# Nanobody design against a Bacillaceae 2Fe-2S ferredoxin-type domain-containing protein

Target sequence: MDQNFTIKVKQEGEVYDIEPVKGKSLLATAFEQEVPLDYKCQKGNCTRCKVELVNGQDIVNKPTPKEHEQIEDQLSDGYRLACQTVPLK

Starting nanobody, numbered sequentially along the chain: QVQLQESGGGLVQAGGSLRLSCAASGSIDEINHMGWYRQAPGKLRELVAAIFHDGRTYYADSVKGRFTISRDNAKNTVYLQMNSLKAEDTAVYYCNALARVLGKIGHYWGQGTQVTVSS

Here is the predicted structure of the unmutated complex.
Amino acid sequence: MDQNFTIKVKQEGEVYDIEPVKGKSLLATAFEQEVPLDYKCQKGNCTRCKVELVNGQDIVNKPTPKEHEQIEDQLSDGYRLACQTVPLK
Amino acid sequence: QVQLQESGGGLVQAGGSLRLSCAASGSIDEINHMGWYRQAPGKLRELVAAIFHDGRTYYADSVKGRFTISRDNAKNTVYLQMNSLKAEDTAVYYCNALARVLGKIGHYWGQGTQVTVSS
């Protein structure tokens, strides 16, 4: 029985559904799926792609060193950088 | 508001070339990227090429080596040079921008321009 699983992310008050792709960042996936996520550097060197994960925390990688550098105090509140967040399943 | 206006489409023989232009106008705070999509009848719209704010480019595998995207930042205009055209390139080509307008990020689309490649 198939399930269409999406990760819900929130950015600037808007909620988007992204169909996760194993091994591909949420930002790259949003680009391919026409989800209008804001971004700038794409490399974890800024915070423009910061999103709140509504779900999917259990299937993505742990926060990266760059996320700890950029948004350490927001990681426990469910925030991630979309360019650094990669589904593992 | 933001308007994207495409031009340059038309009928061309296989092996030929066309150059598409897309000019963005209106009150735009910032453009994250601009690009081109295409849609053939009965098919889903597919991304063809994009050029990002920092100048990096993306090309779909089906067009690599044949299509080149470029940008004139002074005019908010992107170009798609399409060489070695094939019948499977026949589609309506849509200009797209991911841009911030009045503080809100969003996708903006042109009306499309027809490209027809005859063999």

All structures and outcomes here are computed predictions that no experiment has checked.

## Asn32 to Trp

Q: What happens when the binder's Asn32, in CDR1, becomes Trp?

A: Computed binding goes down sharply. Asn32 hydrogen-bonds to the target's Asp38 and to the backbone of its Tyr39, while also resting against Tyr39. With Trp, no reliable complex emerges, perhaps because the large ring cannot fit this close polar arrangement.

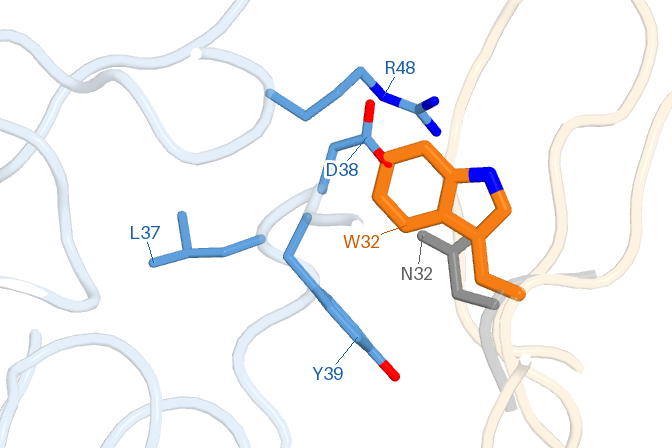
Asn32 to Trp, overlaid on the earlier pose, with the old side chain gray, the new one orange and target Leu37, Asp38, Tyr39 and Arg48 blue. In every panel, a dashed line is a polar contact in that particular model; some don't hold up in repeat predictions, and the text doesn't count them.

## His53 to Trp

Q: How does Trp compare with His53 in the binder's CDR2?

A: Computed binding stays about level. His53 has no lasting contact with the target, whereas Trp lies against target Lys40 and hydrogen-bonds to its backbone. The added contacts bring no clear gain, so the starting design remains the template, the best so far on which each trial builds.

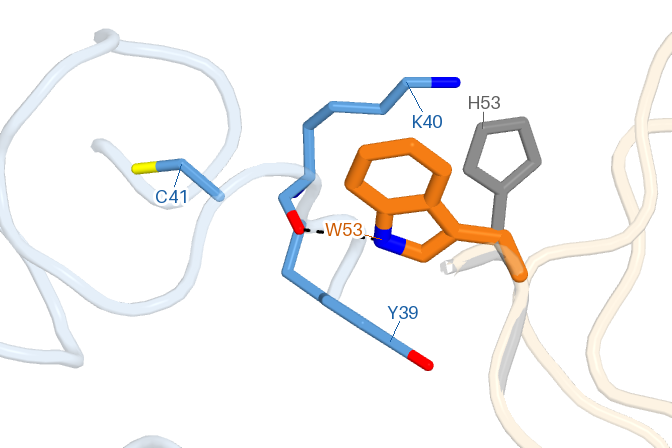
His53 to Trp, with target Tyr39, Lys40 and Cys41.

## Arg100 to Phe

Q: What follows from swapping the binder's Arg100, in CDR3, for Phe?

A: The calculation strongly disfavors it. Arg100 forms salt bridges with target Glu12 and Asp38, although it also sits near the positive target Arg48. Phe cannot pair with those acids, which may be why the variant has no dependable placement on the target.

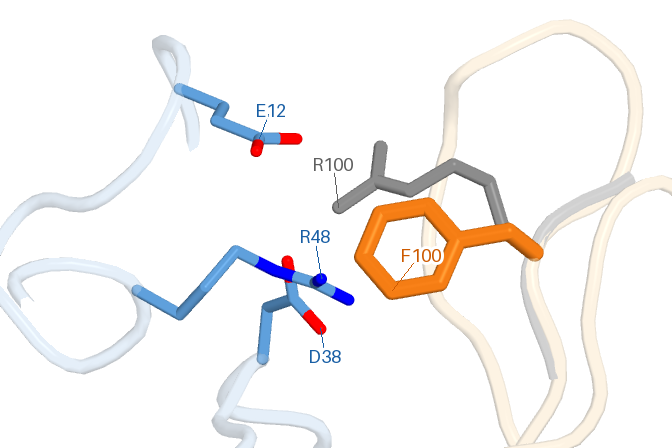
Arg100 to Phe, overlaid on the earlier pose, with target Glu12, Asp38 and Arg48.

## Leu98 to Trp

Q: And if the binder's Leu98, also in CDR3, becomes Trp?

A: This is expected to be a much weaker binder. Leu98 nestles against target Pro36 and Tyr39, while the Trp variant cannot be positioned with any certainty. Both side chains are hydrophobic, so size or shape is the likely problem.

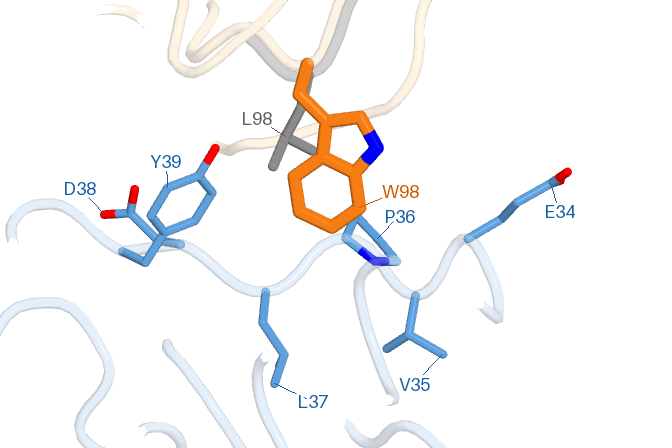
Leu98 to Trp, overlaid on the earlier pose, with the target stretch from Glu34 to Tyr39.

## Tyr58 to Trp

Q: What does Trp do in place of Tyr58 in the binder's CDR2?

A: Computed binding goes up, and this design becomes the template. Both rings lean on Phe31, in a target helix. The broader Trp may cover it better, though the contacts alone do not explain the gain.

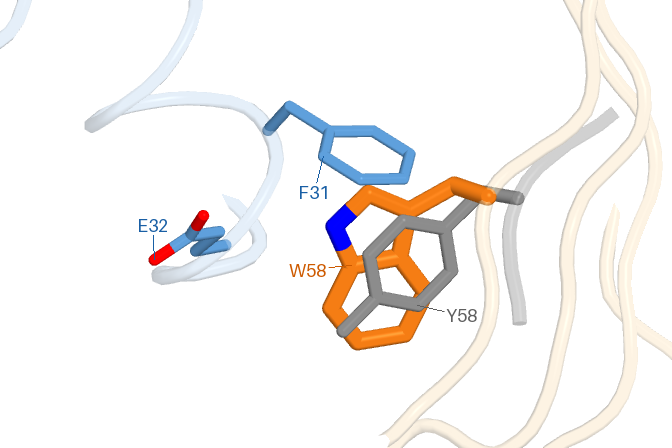
Tyr58 to Trp, with target Phe31 and Glu32.

## Ala50 to Leu

Q: How does the design respond when the binder's Ala50, in CDR2, becomes Leu?

A: The calculation strongly favors the swap, and it joins the template. Ala and Leu both touch target Phe31, but Leu plausibly fills space that a methyl group leaves empty.

The neighbors adjust too. In the binder's framework, Tyr37 gains a hydrogen bond to the Phe31 backbone and Leu47 now meets target Glu32. Binder Trp58 loses touch with Phe31, and binder His107 gives up its hydrogen bond to the backbone of target Glu34.

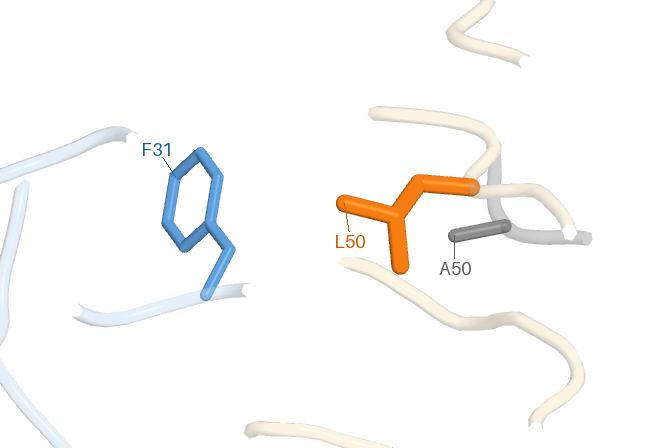
Ala50 to Leu, with target Phe31.

## Lys104 to Met

Q: What is the effect of Met in place of Lys104 in the binder's CDR3?

A: Computed binding falls steeply. Lys104 makes a salt bridge with Glu14, on a target strand. Met has similar reach but no charge, and it yields no trustworthy complex, suggesting that the charge matters.

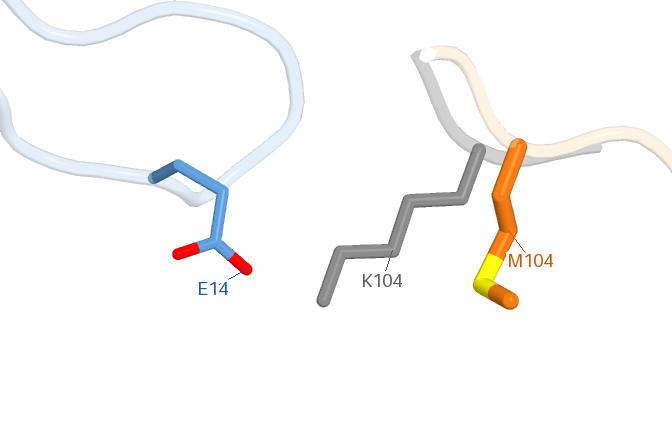
Lys104 to Met, overlaid on the earlier pose, with target Glu14.

## Glu30 to Asp

Q: What if the binder's Glu30, in CDR1, is shortened to Asp?

A: The result is expected to be a weaker binder. Either acid forms a salt bridge with target Arg48, so no lost contact accounts for the drop. The longer Glu may simply reach its partner more comfortably.

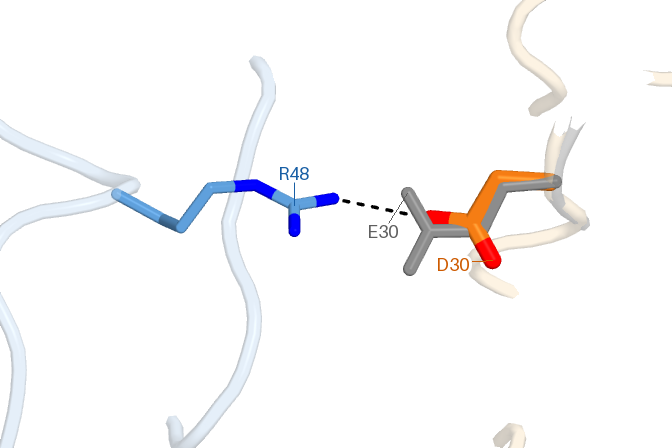
Glu30 to Asp, with target Arg48.

## Asn32 to Phe

Q: How does Phe fare at the binder's Asn32?

A: It is heavily disfavored by the calculation. As with Trp, no convincing complex forms. Phe is bulkier than Asn and cannot supply its side-chain hydrogen bonds to the target's Asp38 and Tyr39 loop, and either difference could be responsible.

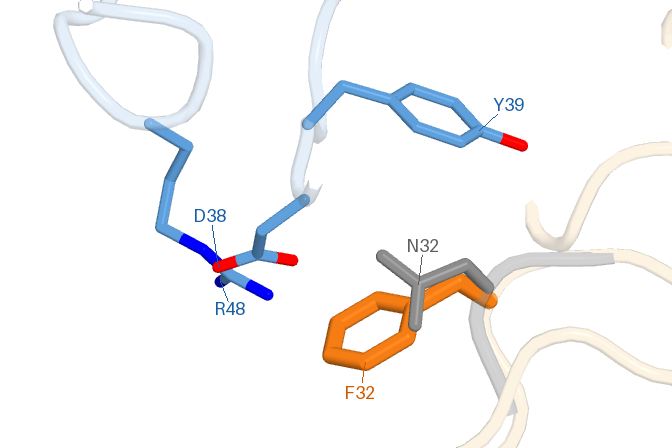
Asn32 to Phe, overlaid on the earlier pose, with target Asp38, Tyr39 and Arg48.

## Glu30 to Arg

Q: What comes of reversing the charge, with the binder's Glu30 swapped for Arg?

A: Computed binding drops a long way. The salt bridge to target Arg48 disappears, and Arg30 finds no steady partner, probably because like charges repel. The whole binder shifts, and its Tyr37 and Leu47 stop packing against target Glu34 and Glu32, respectively.

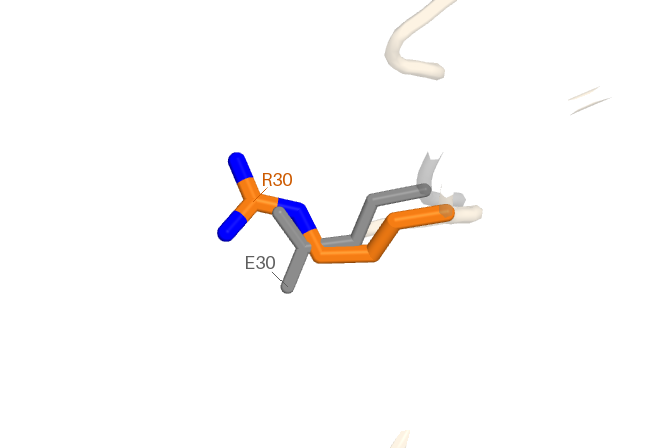
Glu30 to Arg, with the old binder overlaid on the new pose and no target residue near enough to draw.

## Ile105 to Arg

Q: How does Arg compare with Ile105 in the binder's CDR3?

A: The calculation disfavors it. Ile105 rests on target Asp38. Arg keeps that contact and adds a salt bridge, but it also approaches the positive target Arg48. Meanwhile binder Arg100 loses its own bridge to Asp38, and binder Tyr37 comes off target Glu34. The new ion pair seems merely to replace an existing one.

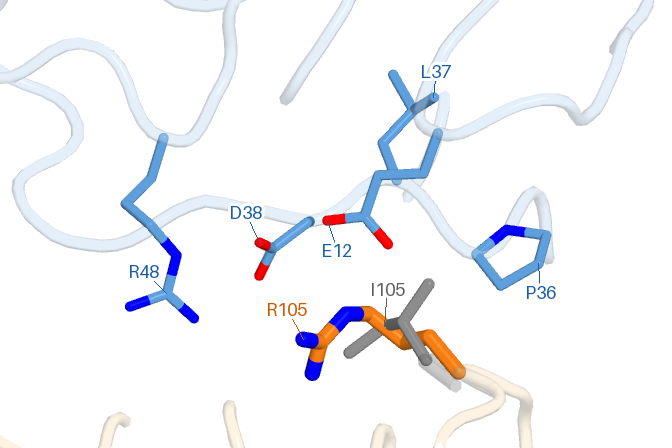
Ile105 to Arg, with target Glu12, Pro36, Leu37, Asp38 and Arg48.

## Asn32 to Tyr and Phe52 to His

Q: What happens when the binder's Asn32 becomes Tyr and its Phe52, in CDR2, becomes His?

A: Together they are expected to give a far weaker binder. Tyr32 still hydrogen-bonds to target Asp38 but loses Asn's bond to the backbone of target Tyr39. Phe52 packs against target Phe31, Tyr39 and Gln42, whereas His keeps the Phe31 packing and hydrogen-bonds to the latter pair. Binder His33 also stops packing on Tyr39, and binder Lys104 loses its bridge to target Glu14. This trial cannot divide the cost between the swaps.

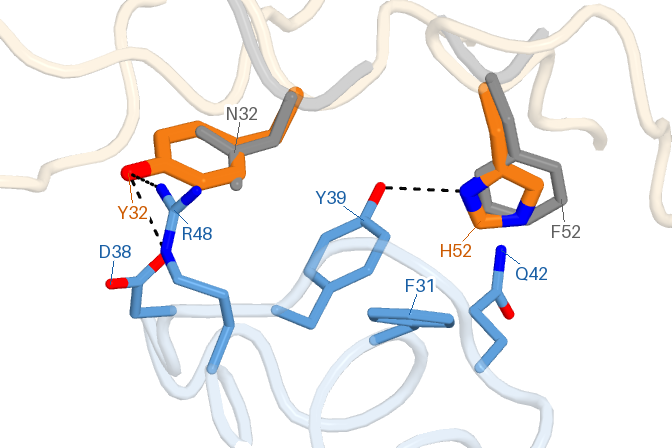
Asn32 to Tyr and Phe52 to His, with target Phe31, Asp38, Tyr39, Gln42 and Arg48.

## His53 to Trp and His107 to Leu

Q: What if the binder's His53 to Trp is paired with His107 to Leu in CDR3?

A: Computed binding rises, and both swaps enter the template. Trp53 again lies along target Lys40 and bonds to its backbone, where His had no stable contact. Leu107 touches target Glu34 and Pro36 just as His did, perhaps with a better nonpolar fit. Trp53 alone made little difference on an earlier template, but Leu107 is not tested alone, so the credit stays with the pair.

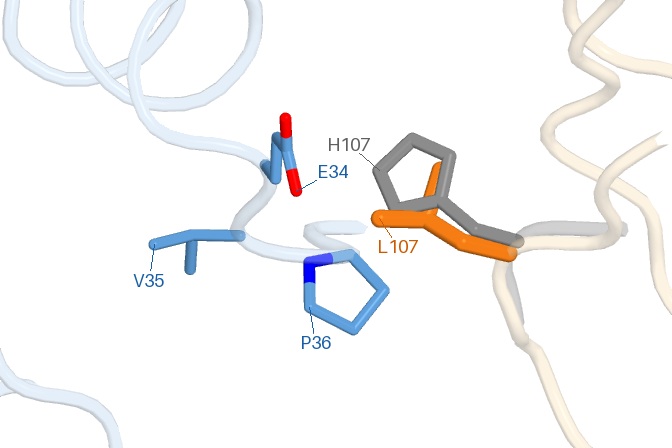
His107 to Leu, with target Glu34, Val35 and Pro36.

## Leu50 to Ala

Q: What does returning the binder's Leu50 to Ala do now?

A: The reversal is strongly disfavored by the calculation. Ala still touches target Phe31, and binder Trp58 regains contact with that ring. However, binder Tyr37 loses its bond to the Phe31 backbone, binder Leu47 leaves target Glu32, and binder His33 no longer packs on target Tyr39. Leu50 appears to help seat its neighbors, and it stays.

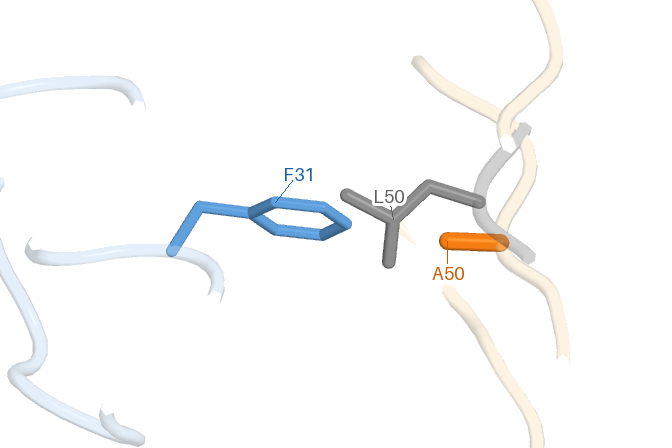
Leu50 to Ala, with target Phe31.

## Glu30 to Asp and Asn32 to Pro

Q: How does the binder fare with Glu30 to Asp and Asn32 to Pro together in CDR1?

A: Computed binding goes down. Asp30 keeps the salt bridge to target Arg48. Pro32 still rests on target Tyr39 and hydrogen-bonds to it through the binder's backbone, but Asn's bonds to target Asp38 and the Tyr39 backbone are gone. Asp30 is already unfavorable alone, so Pro's share is uncertain.

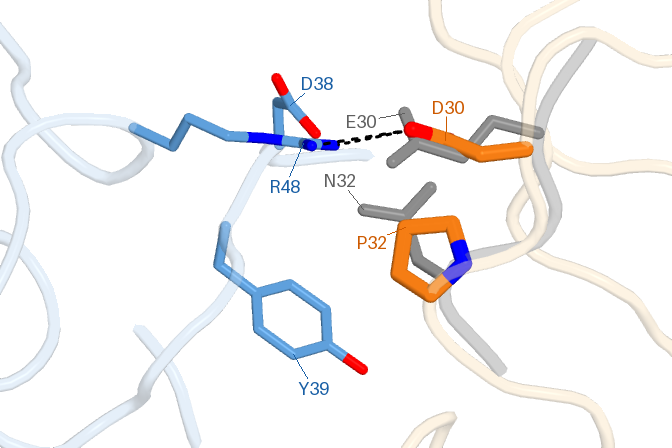
Asn32 to Pro and Glu30 to Asp, with target Asp38, Tyr39 and Arg48.

## Asn32 to Tyr

Q: What does the binder's Asn32 to Tyr do by itself?

A: The variant is expected to be a much weaker binder. Tyr hydrogen-bonds to target Asp38 and Arg48 and packs against Asp38 and Tyr39, yet lacks Asn's bond to the Tyr39 backbone. Binder Trp53 also loses its bond to the target's Lys40 backbone, and binder Leu107 slips off target Pro36. Since even a ring that can hydrogen-bond fares poorly, bulk is a likely problem here.

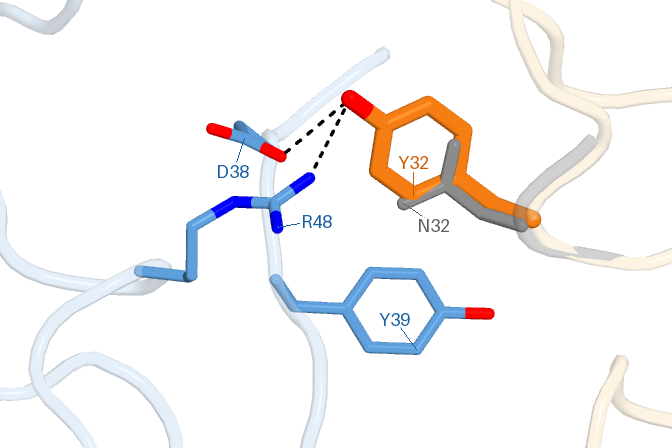
Asn32 to Tyr, with target Asp38, Tyr39 and Arg48.

## The final design

The best design carries Ala50 to Leu, His53 to Trp, Tyr58 to Trp and His107 to Leu. Its interface is confidently modelled, and it is expected to be a much stronger binder than the starting nanobody.

Final sequence: QVQLQESGGGLVQAGGSLRLSCAASGSIDEINHMGWYRQAPGKLRELVALIFWDGRTWYADSVKGRFTISRDNAKNTVYLQMNSLKAEDTAVYYCNALARVLGKIGLYWGQGTQVTVSS

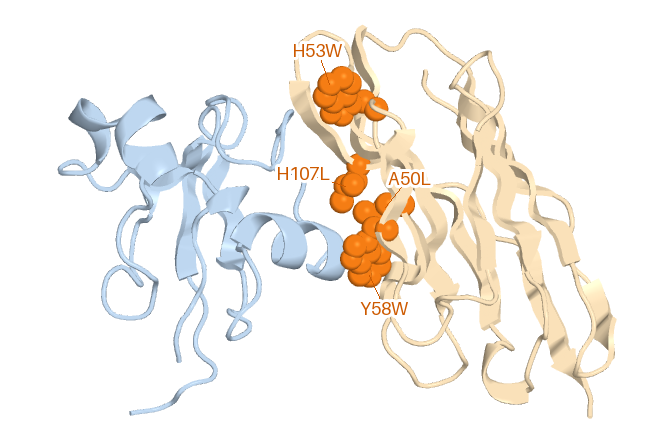
The whole final complex, with the target pale blue, the binder pale orange and the side chains that differ from the start as orange spheres.

## What this target wants

The predictions favor close hydrophobic packing around target Phe31, Pro36 and Tyr39. Binder Leu50 is the clearest gain, covering Phe31 alongside His33, Leu47 and Phe52, while Leu98 suits Pro36 and Tyr39. Binder Trp53 and Leu107 are favored as a pair. Trp58 is favored when introduced, but has no steady target contact in the final design.

On the polar side, the predictions favor a compact, hydrogen-bonding Asn at binder position 32 and matched charges: binder Glu30 for target Arg48, binder Arg100 for target Glu12 and Asp38, and binder Lys104 for target Glu14.

In the binder, they argue against aromatic rings at position 32, Trp at 98, Ala at 50, a shorter or positive residue at 30, loss of charge at 100 or 104, and Arg at 105. A new contact is best judged together with what it displaces.